Nanobody design against TsaE

The target is tRNA threonylcarbamoyladenosine biosynthesis protein TsaE from Candidatus Lloydbacteria.

Target sequence: MKDLAPHHESASVVALYGDLGSGKTTFVQAVAKALGVRATIISPTFVLERAYTLKDQPFARLLHIDCYRIEKSDEMCALNWDEKIRNPKNIIFVEWAERIEDTLPPNTVRIYFEHVDETMRRIAVKTPMTKNRNF

Starting nanobody, numbered sequentially along the chain: QVQLVESGGGLVQAGGSLRLSCAASRSDVNINVMGWYRQAPGKQRELVADIYYRGTTDYADSVKGRFTIARDNAKNTAYLQMNSLKPEDTAVYYCNAILLSGSVRVLWGQGTQVTVSS

The predicted pose of the binder on its target:
Amino acid sequence: MKDLAPHHESASVVALYGDLGSGKTTFVQAVAKALGVRATIISPTFVLERAYTLKDQPFARLLHIDCYRIEKSDEMCALNWDEKIRNPKNIIFVEWAERIEDTLPPNTVRIYFEHVDETMRRIAVKTPMTKNRNF
Amino acid sequence: QVQLVESGGGLVQAGGSLRLSCAASRSDVNINVMGWYRQAPGKQRELVADIYYRGTTDYADSVKGRFTIARDNAKNTAYLQMNSLKPEDTAVYYCNAILLSGSVRVLWGQGTQVTVSS
């Protein structure tokens, strides 16, 4: 999971699902740290998007997008979403991805932050089966 | 509480067809993805097919072209049409759903036996 390789012709998109406080942003922080981002990673809930330049990594940029305030998926045009998902140098994390489900590329990895009970959380991962050389 | 109610399994001859159904007990909840896993005796549970709320589907290579998944969002019900069944499709099929109403919750059905005889 955290050593994702770039696709040939499209960005690596990771959709994150879960309630406020479920661990989505903490997960992005951990991945970003593993990819060498030293800046404090803050959820971009109110600014919609934050971008981070990566050095010495298979990806050139990490994009962190929070769709909490998105009402219609065509609002993603203001972010040049189509261009971003076509760029294989981008790794993109989308919080509240259900708001833009119809715009997600076919190769999107989906991570669900499950609330099992008051003391237990789990992660369920759905990786596309049909379009890649996945093993 | 939300439960998954499964139906449609059974015994069928090779080359035959079966249709599995999986209905959530409430229609007023957001189910992001519904699908099936299967587990044959002595094997690990494997994903068979998923269908997302907006209609995107994903299939295991072993069932592509033979199985079709569909969902009725108004009823929170998914259907797996299994055609051209083979003995290696014999397994217990478990409905799986991921609920996004409030907290994220992963739901499993009780399992439905599918047996394909030669």
């Amino acid at each position: 999971m955290k050593d994702l390789a770039p696709h040939h012709e499209s960005a690596s998109v990771v959709a994150l699902y879960g309630d406020l406080g479920s661990g989505k942003t903490t997960f992005v922080q951990a991945v970003a740290k593993a990819l060498g981002v030293r800046a404090t990673i803050i959820s971009p809930t109110f600014v919609l998007e934050r971008a981070y330049t990566l050095k010495d990594q298979p990806f050139a940029r990490l994009l962190h997008i929070d769709c909490y305030r998105i009402e219609k998926s065509d609002e993603m045009c203001a972010l040049n979403w189509d261009e971003k998902i076509r760029n294989p140098k981008n790794i993109i994390f989308v919080e509240w991805a259900e708001r833009i489900e119809d715009t997600l590329p076919p190769n999107t990895v989906r991570i669900y932050f499950e609330h099992v009970d008051e003391t237990m959380r789990r992660i369920a991962v759905k990786t596309p089966m049909t379009k890649n050389r996945n093993f | 509480q939300v439960q998954l109610v499964e139906s449609g399994g059974g015994l069928v001859q090779a080359g035959g067809s079966l249709r599995l159904s999986c209905a959530a007990s409430r229609s007023d909840v957001n189910i992001n993805v519904m699908g099936w896993y299967r587990q044959a005796p002595g094997k690990q549970r494997e994903l068979v097919a998923d269908i997302y709320y907006r209609g995107t589907t994903d299939y295991a290579d072993s069932v592509k072209g033979r199985f079709t998944i569909a969902r009725d969002n108004a009823k929170n019900t998914a259907y797996l049409q299994m055609n051209s069944l083979k003995p290696e499709d014999t397994a217990v099929y478990y409905c799986n759903a991921i609920l996004l109403s409030g907290s994220v919750r992963v739901l499993w059905g009780q399992g439905t036996q599918v047996t394909v005889s030669s």

All structures and binding outcomes here are computed predictions, not measurements.

The first design makes the mutation D50G in the nanobody's CDR2, where the aspartate forms a salt bridge with target K126. Swapped into the parent sequence, D50G is predicted to impair binding severely. The model cannot place the variant reliably. Glycine has no side chain to offer the lysine, which probably explains the loss.

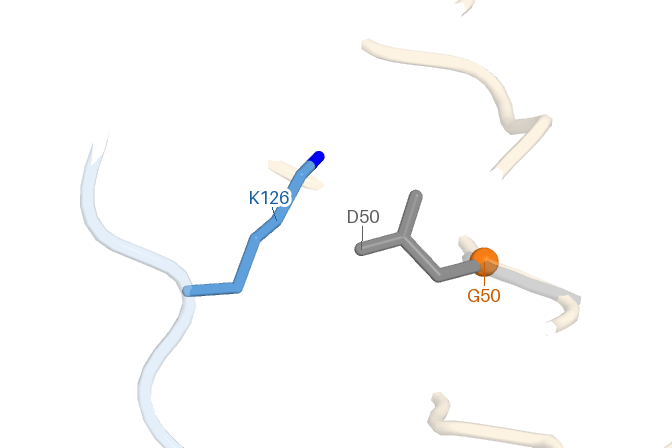
D50G near target K126, overlaid on the parent's pose, with the old side chain gray, the new one orange and target residues blue. Each close-up shows one of several predicted models, with close polar atoms joined by dashes; only those that persist from model to model count as bonds in the text.

N32M+R54F changes N32 in CDR1, which hydrogen-bonds to target Y112, and R54 in CDR2, which rests against target E101 and D102. Given this pair, the model expects greatly diminished binding. No dependable pose emerges. Hydrophobic side chains may suit this partly acidic patch poorly, though the two effects cannot be separated.

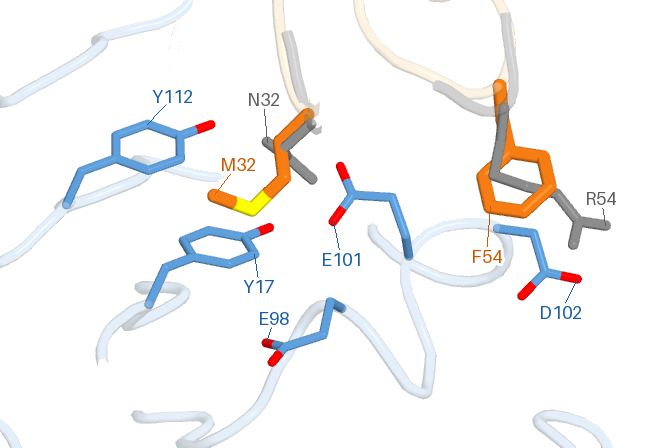
N32M+R54F with target Y17, E101, D102 and Y112.

G102R+S103F falls in CDR3, where G102 grazes target D19, and S103 hydrogen-bonds to D19 and contacts target H115. Incorporating both is predicted to reduce affinity sharply. The binding mode becomes uncertain. Two bulky residues may crowd the loop, and phenylalanine lacks the serine's hydroxyl.

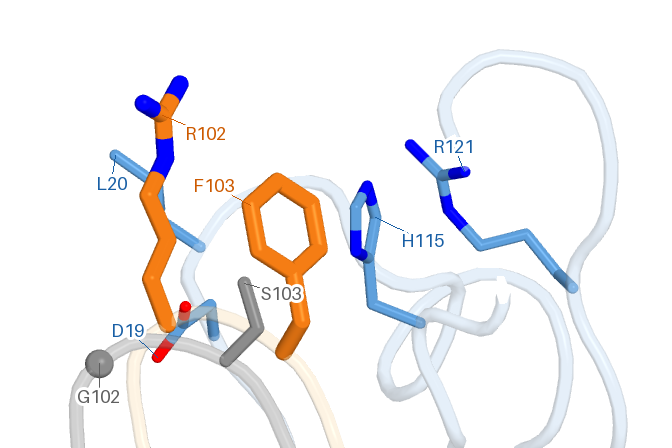
G102R+S103F overlaid on the parent's pose, with target D19, L20, H115 and R121.

Y52L+V104K alters Y52 in CDR2, which lies against target R110, and V104 in CDR3, which contacts target F113 and E114 and makes a backbone hydrogen bond with H115. This design is predicted to be far looser than the parent sequence. Without a trustworthy pose, the cause could be the missing ring, the new charge at a close contact, or both.

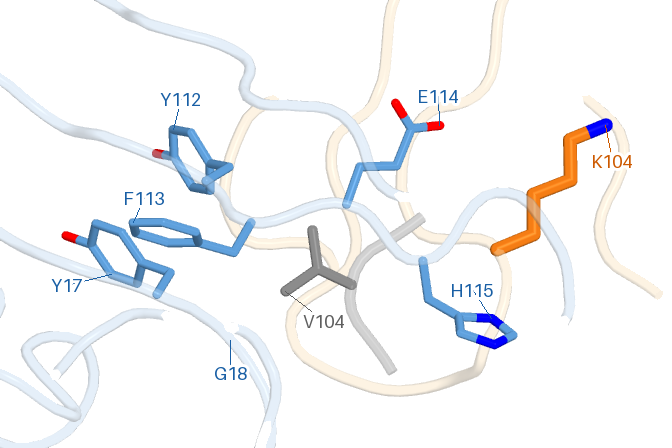
V104K overlaid on the parent's pose, with target Y112, F113, E114 and H115.

N32H+R54K returns to the nanobody asparagine that bonds to target Y112 and the arginine beside target E101 and D102. In the model, this variant may well bind more tightly than the parent sequence. H32 keeps the Y112 hydrogen bond, adds one to E101 and reaches target Y17, while K54 stays against E101. A polar ring plausibly suits a site that mixes tyrosines with a carboxylate, although neither mutation is tested alone. Both are carried forward.

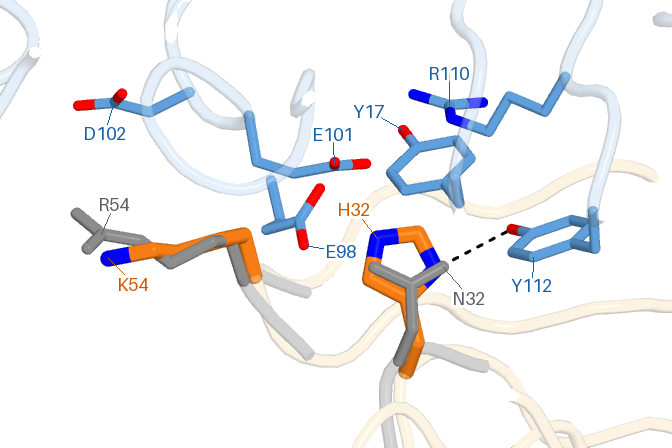
N32H+R54K with target Y17, E101, D102 and Y112.

Y52L+L100S replaces the tyrosine against target R110 and a CDR3 leucine that contacts target Y17, E98 and Y112. The pair is a large predicted loss for binding. The model settles on no clear arrangement. Serine is probably too small and polar to cover the target's tyrosines, but Y52L may contribute too.

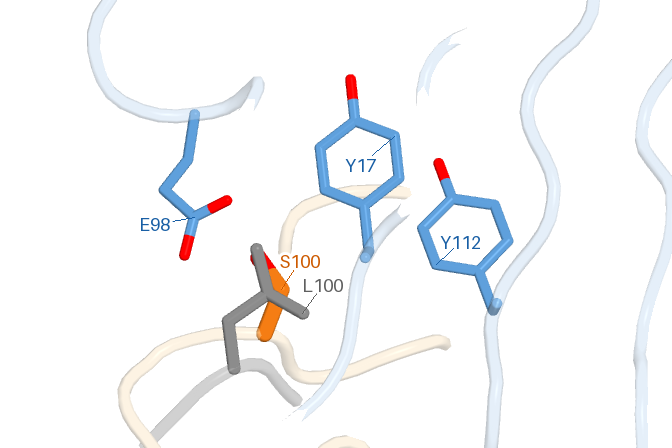
L100S with target Y17, E98 and Y112.

D50N swaps the salt-bridge partner of target K126 for its neutral counterpart. Placed in the parent sequence, it impairs predicted binding. N50 still hydrogen-bonds to K126, but the salt bridge is gone. Elsewhere, nanobody Y52 gains a hydrogen bond to target R110 and H32 loses its bond to E101. Asparagine does less harm than glycine did, suggesting that a polar contact helps here and a negative charge helps more.

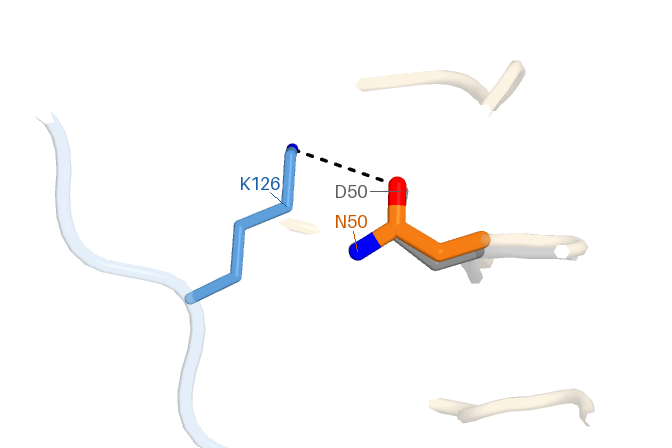
D50N with target K126.

Y52R+Y53M changes neighboring CDR2 tyrosines, which contact target R110 and E101 respectively. Given these mutations, the model expects much weaker binding. It finds no convincing pose. An arginine facing R110 could be repelled, though the methionine's part is unknown.

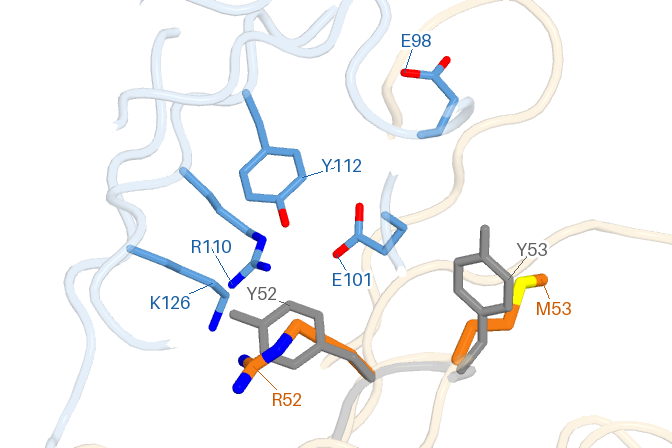
Y52R+Y53M with target E101, R110 and Y112.

D50W+V104Y puts aromatics in place of the aspartate paired with target K126 and the valine against target F113 and E114. Incorporating them is expected to reduce affinity greatly. The complex is too uncertain to read. Tryptophan cannot make the salt bridge, and either ring may be too large for its site.

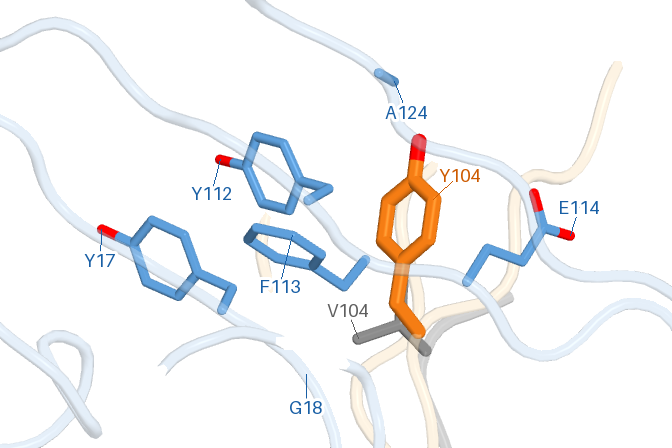
V104Y with target Y17, Y112, F113 and E114.

I98E+S103R changes two CDR3 residues: I98 rests on target Y112, and S103 hydrogen-bonds to target D19. The prediction is far looser binding than the parent sequence, with no reliable placement. Burying a carboxylate against Y112 is a plausible cost, and any attraction between arginine and D19 fails to offset it in this pair.

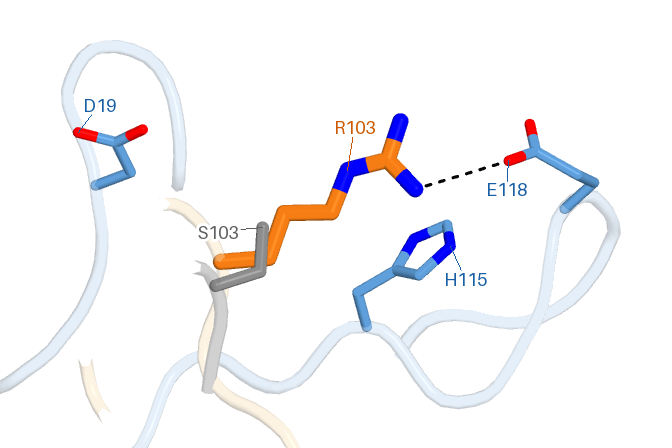
S103R with target D19, H115 and E118.

H32G+S103T removes the histidine that contacts target Y17, E101 and Y112, and adds a methyl group to the serine bonded to target D19. As modelled, the variant may well bind less tightly than the parent sequence. G32 makes no lasting contact, and T103 touches target H115 but loses the D19 bonds, while nanobody K54 picks up target D102. Hydrogen bonds disappear at both mutated sites, so either could be responsible.

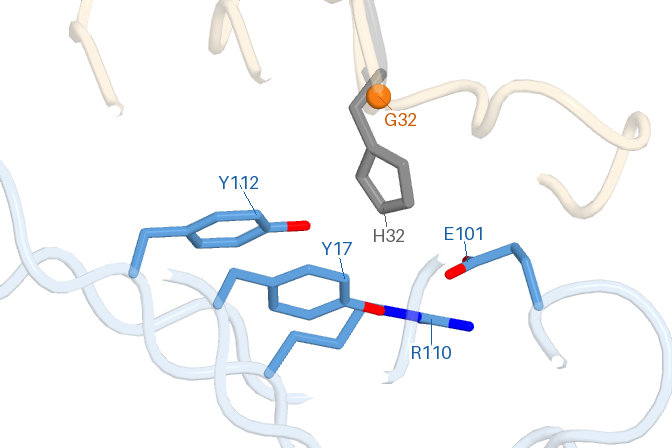
H32G with target Y17, E101, R110 and Y112.

Y52H+Y59V changes the tyrosine against target R110 and another CDR2 tyrosine that only brushes target M129. This is a heavy predicted loss for binding, and the pose is unresolved. Histidine may cover the arginine less well, or Y59 may support the nanobody's own structure.

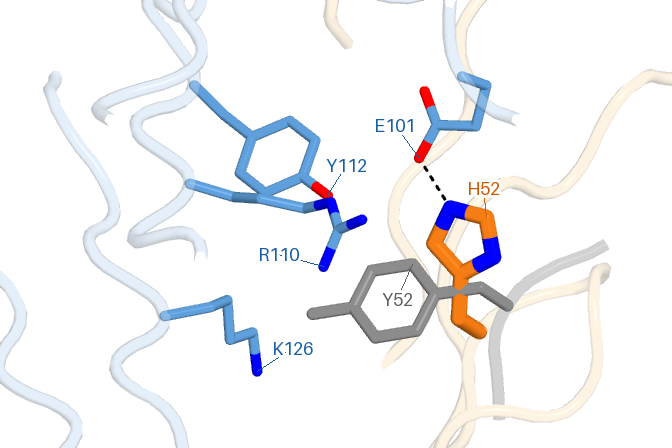
Y52H with target E101, R110, Y112 and K126.

Y53K+V106I alters Y53, which contacts target E101, and V106 in CDR3, which lies against target E114 and hydrogen-bonds to it through the backbone. Swapped into the parent sequence, the pair boosts predicted binding. K53 has no persistent contact, but I106 keeps E114, adds a backbone hydrogen bond to target R122 and contacts R122, I123 and A124. Nanobody V104 also reaches target Y17 and Y112, while S103 loses its D19 bonds. The larger isoleucine may seat CDR3 better on the target's strands, though its effect is not isolated. Both mutations are kept.

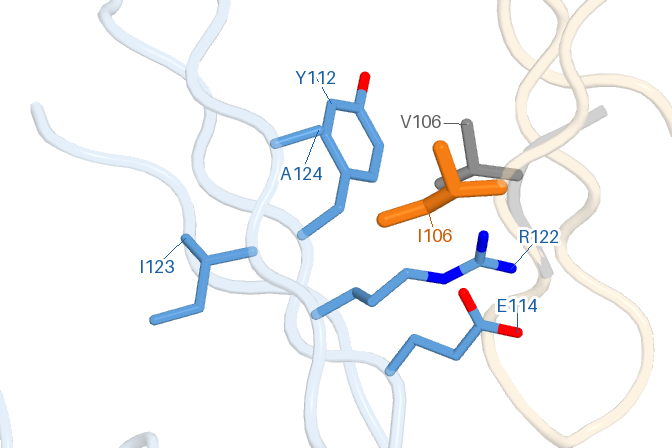
V106I with target E114, R122, I123 and A124.

H32N+K54R restores two starting residues, at a point where H32 contacts target Y17, E101 and Y112 and K54 only skims target D102. Given this reversal, the model expects diminished binding. N32 holds only Y112, and R54 returns to E101 and D102. Position 54 gains contact while the design gets worse, which points to the histidine as the likelier asset.

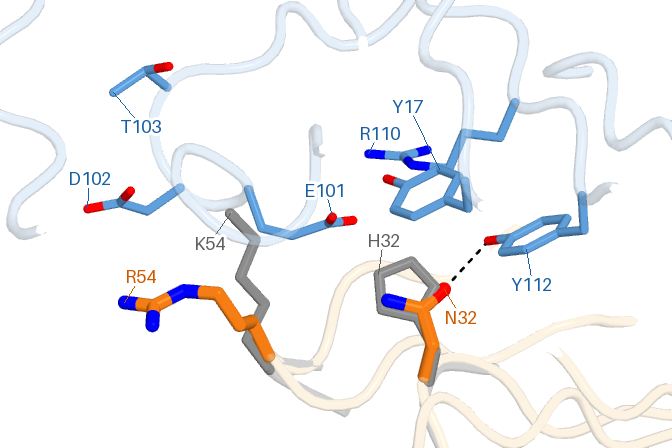
H32N+K54R with target Y17, E101, D102 and Y112.

T56L changes a CDR2 threonine that has no stable contact with the target. Incorporating it is predicted to boost affinity. L56 lightly touches target R110, and nanobody V33 loses contact with K126. Leucine may add some nonpolar cover beside the arginine, but the contacts do not really explain the gain. T56L joins the parent sequence.

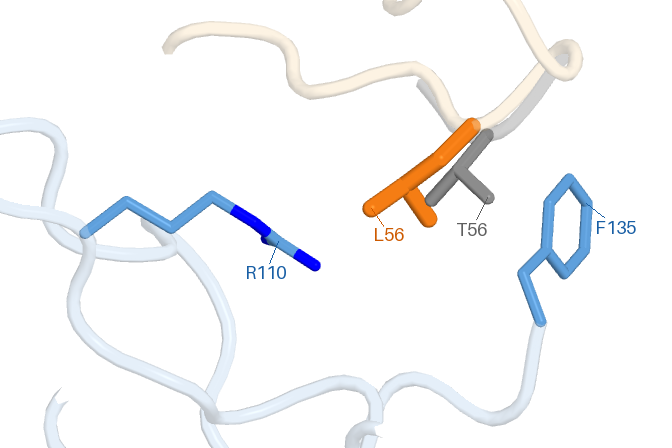
T56L with target R110 and F135.

S103Y enlarges a serine that by now only grazes target D19. In the prediction, it is probably indistinguishable from the parent sequence. Y103 touches D19 just as lightly, and nanobody L100 loses contact with target Y112. Position 103 seems to sit at the rim in this background, with room for a ring. The serine stays.

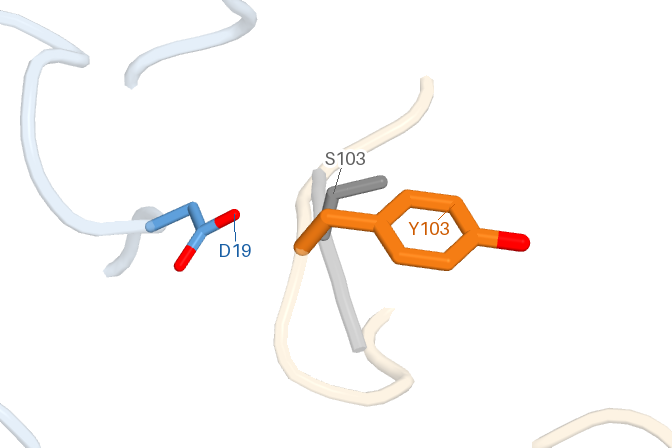
S103Y with target D19.

Y52L+L56S replaces the tyrosine that lies against target R110 and the leucine that brushes it. The model suggests this variant binds far less tightly than the parent sequence. L52 only skims target E101 and R110, S56 makes no lasting contact, and nanobody D50 sits less closely against K126. Nanobody V33 regains K126, and K54 bonds to the backbone of E101 but comes near the like charge of R110. Losing cover over R110 is a likely cause, with the blame possibly shared.

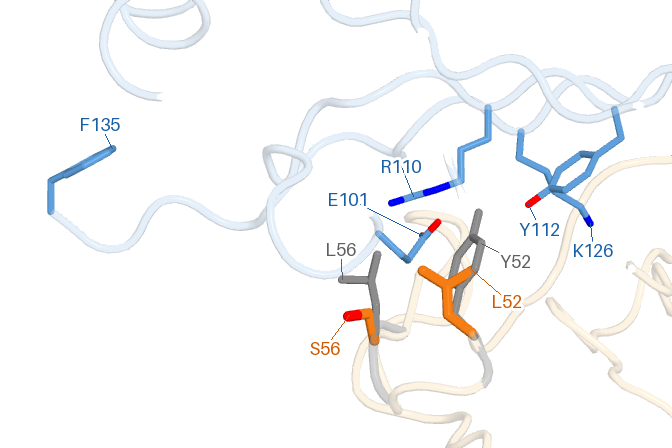
Y52L+L56S with target E101, R110, K126 and F135.

The best design overall carries N32H+Y53K+R54K+T56L+V106I. It is predicted to bind far better than the starting nanobody, with moderate confidence in the modelled interface.

Final sequence: QVQLVESGGGLVQAGGSLRLSCAASRSDVNIHVMGWYRQAPGKQRELVADIYKKGLTDYADSVKGRFTIARDNAKNTAYLQMNSLKPEDTAVYYCNAILLSGSVRILWGQGTQVTVSS

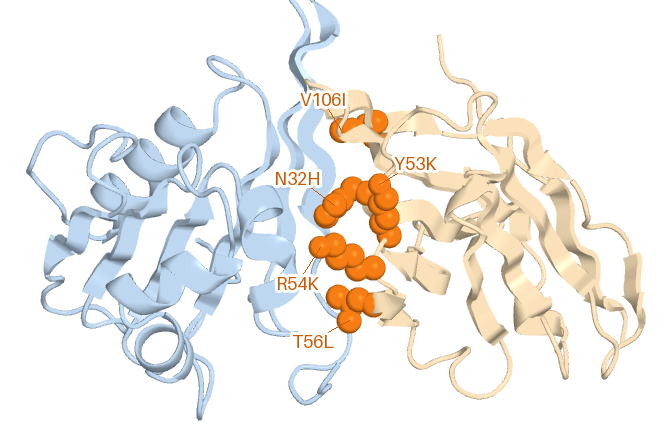
The final complex, with the target pale blue, the nanobody pale orange and side chains that differ from the start as orange spheres.

The predictions favor a binder that meets target K126 with an acidic residue at position 50, supported by hydrogen bonds from Y37 and N96. They favor a polar ring, histidine, at 32 to span target Y17, E101 and Y112. Aliphatic side chains at 98, 100 and 104 cover the target's tyrosines, and isoleucine at 106 lies along E114 and R122 to A124. In the final model, nanobody R105 also forms a salt bridge with target E114 and D58 contacts target P128 and M129, though neither position is varied.

Beside target R110, the predictions favor tyrosine at 52 and leucine at 56. Every design replacing Y52 fares much worse, although always with a second mutation. The clearest thing to avoid is removing the charge at 50. Paired mutations also argue against shrinking 32 or making it purely hydrophobic, and against charged or small polar residues in the hydrophobic part of CDR3. Position 103 appears more forgiving once it no longer bonds to target D19.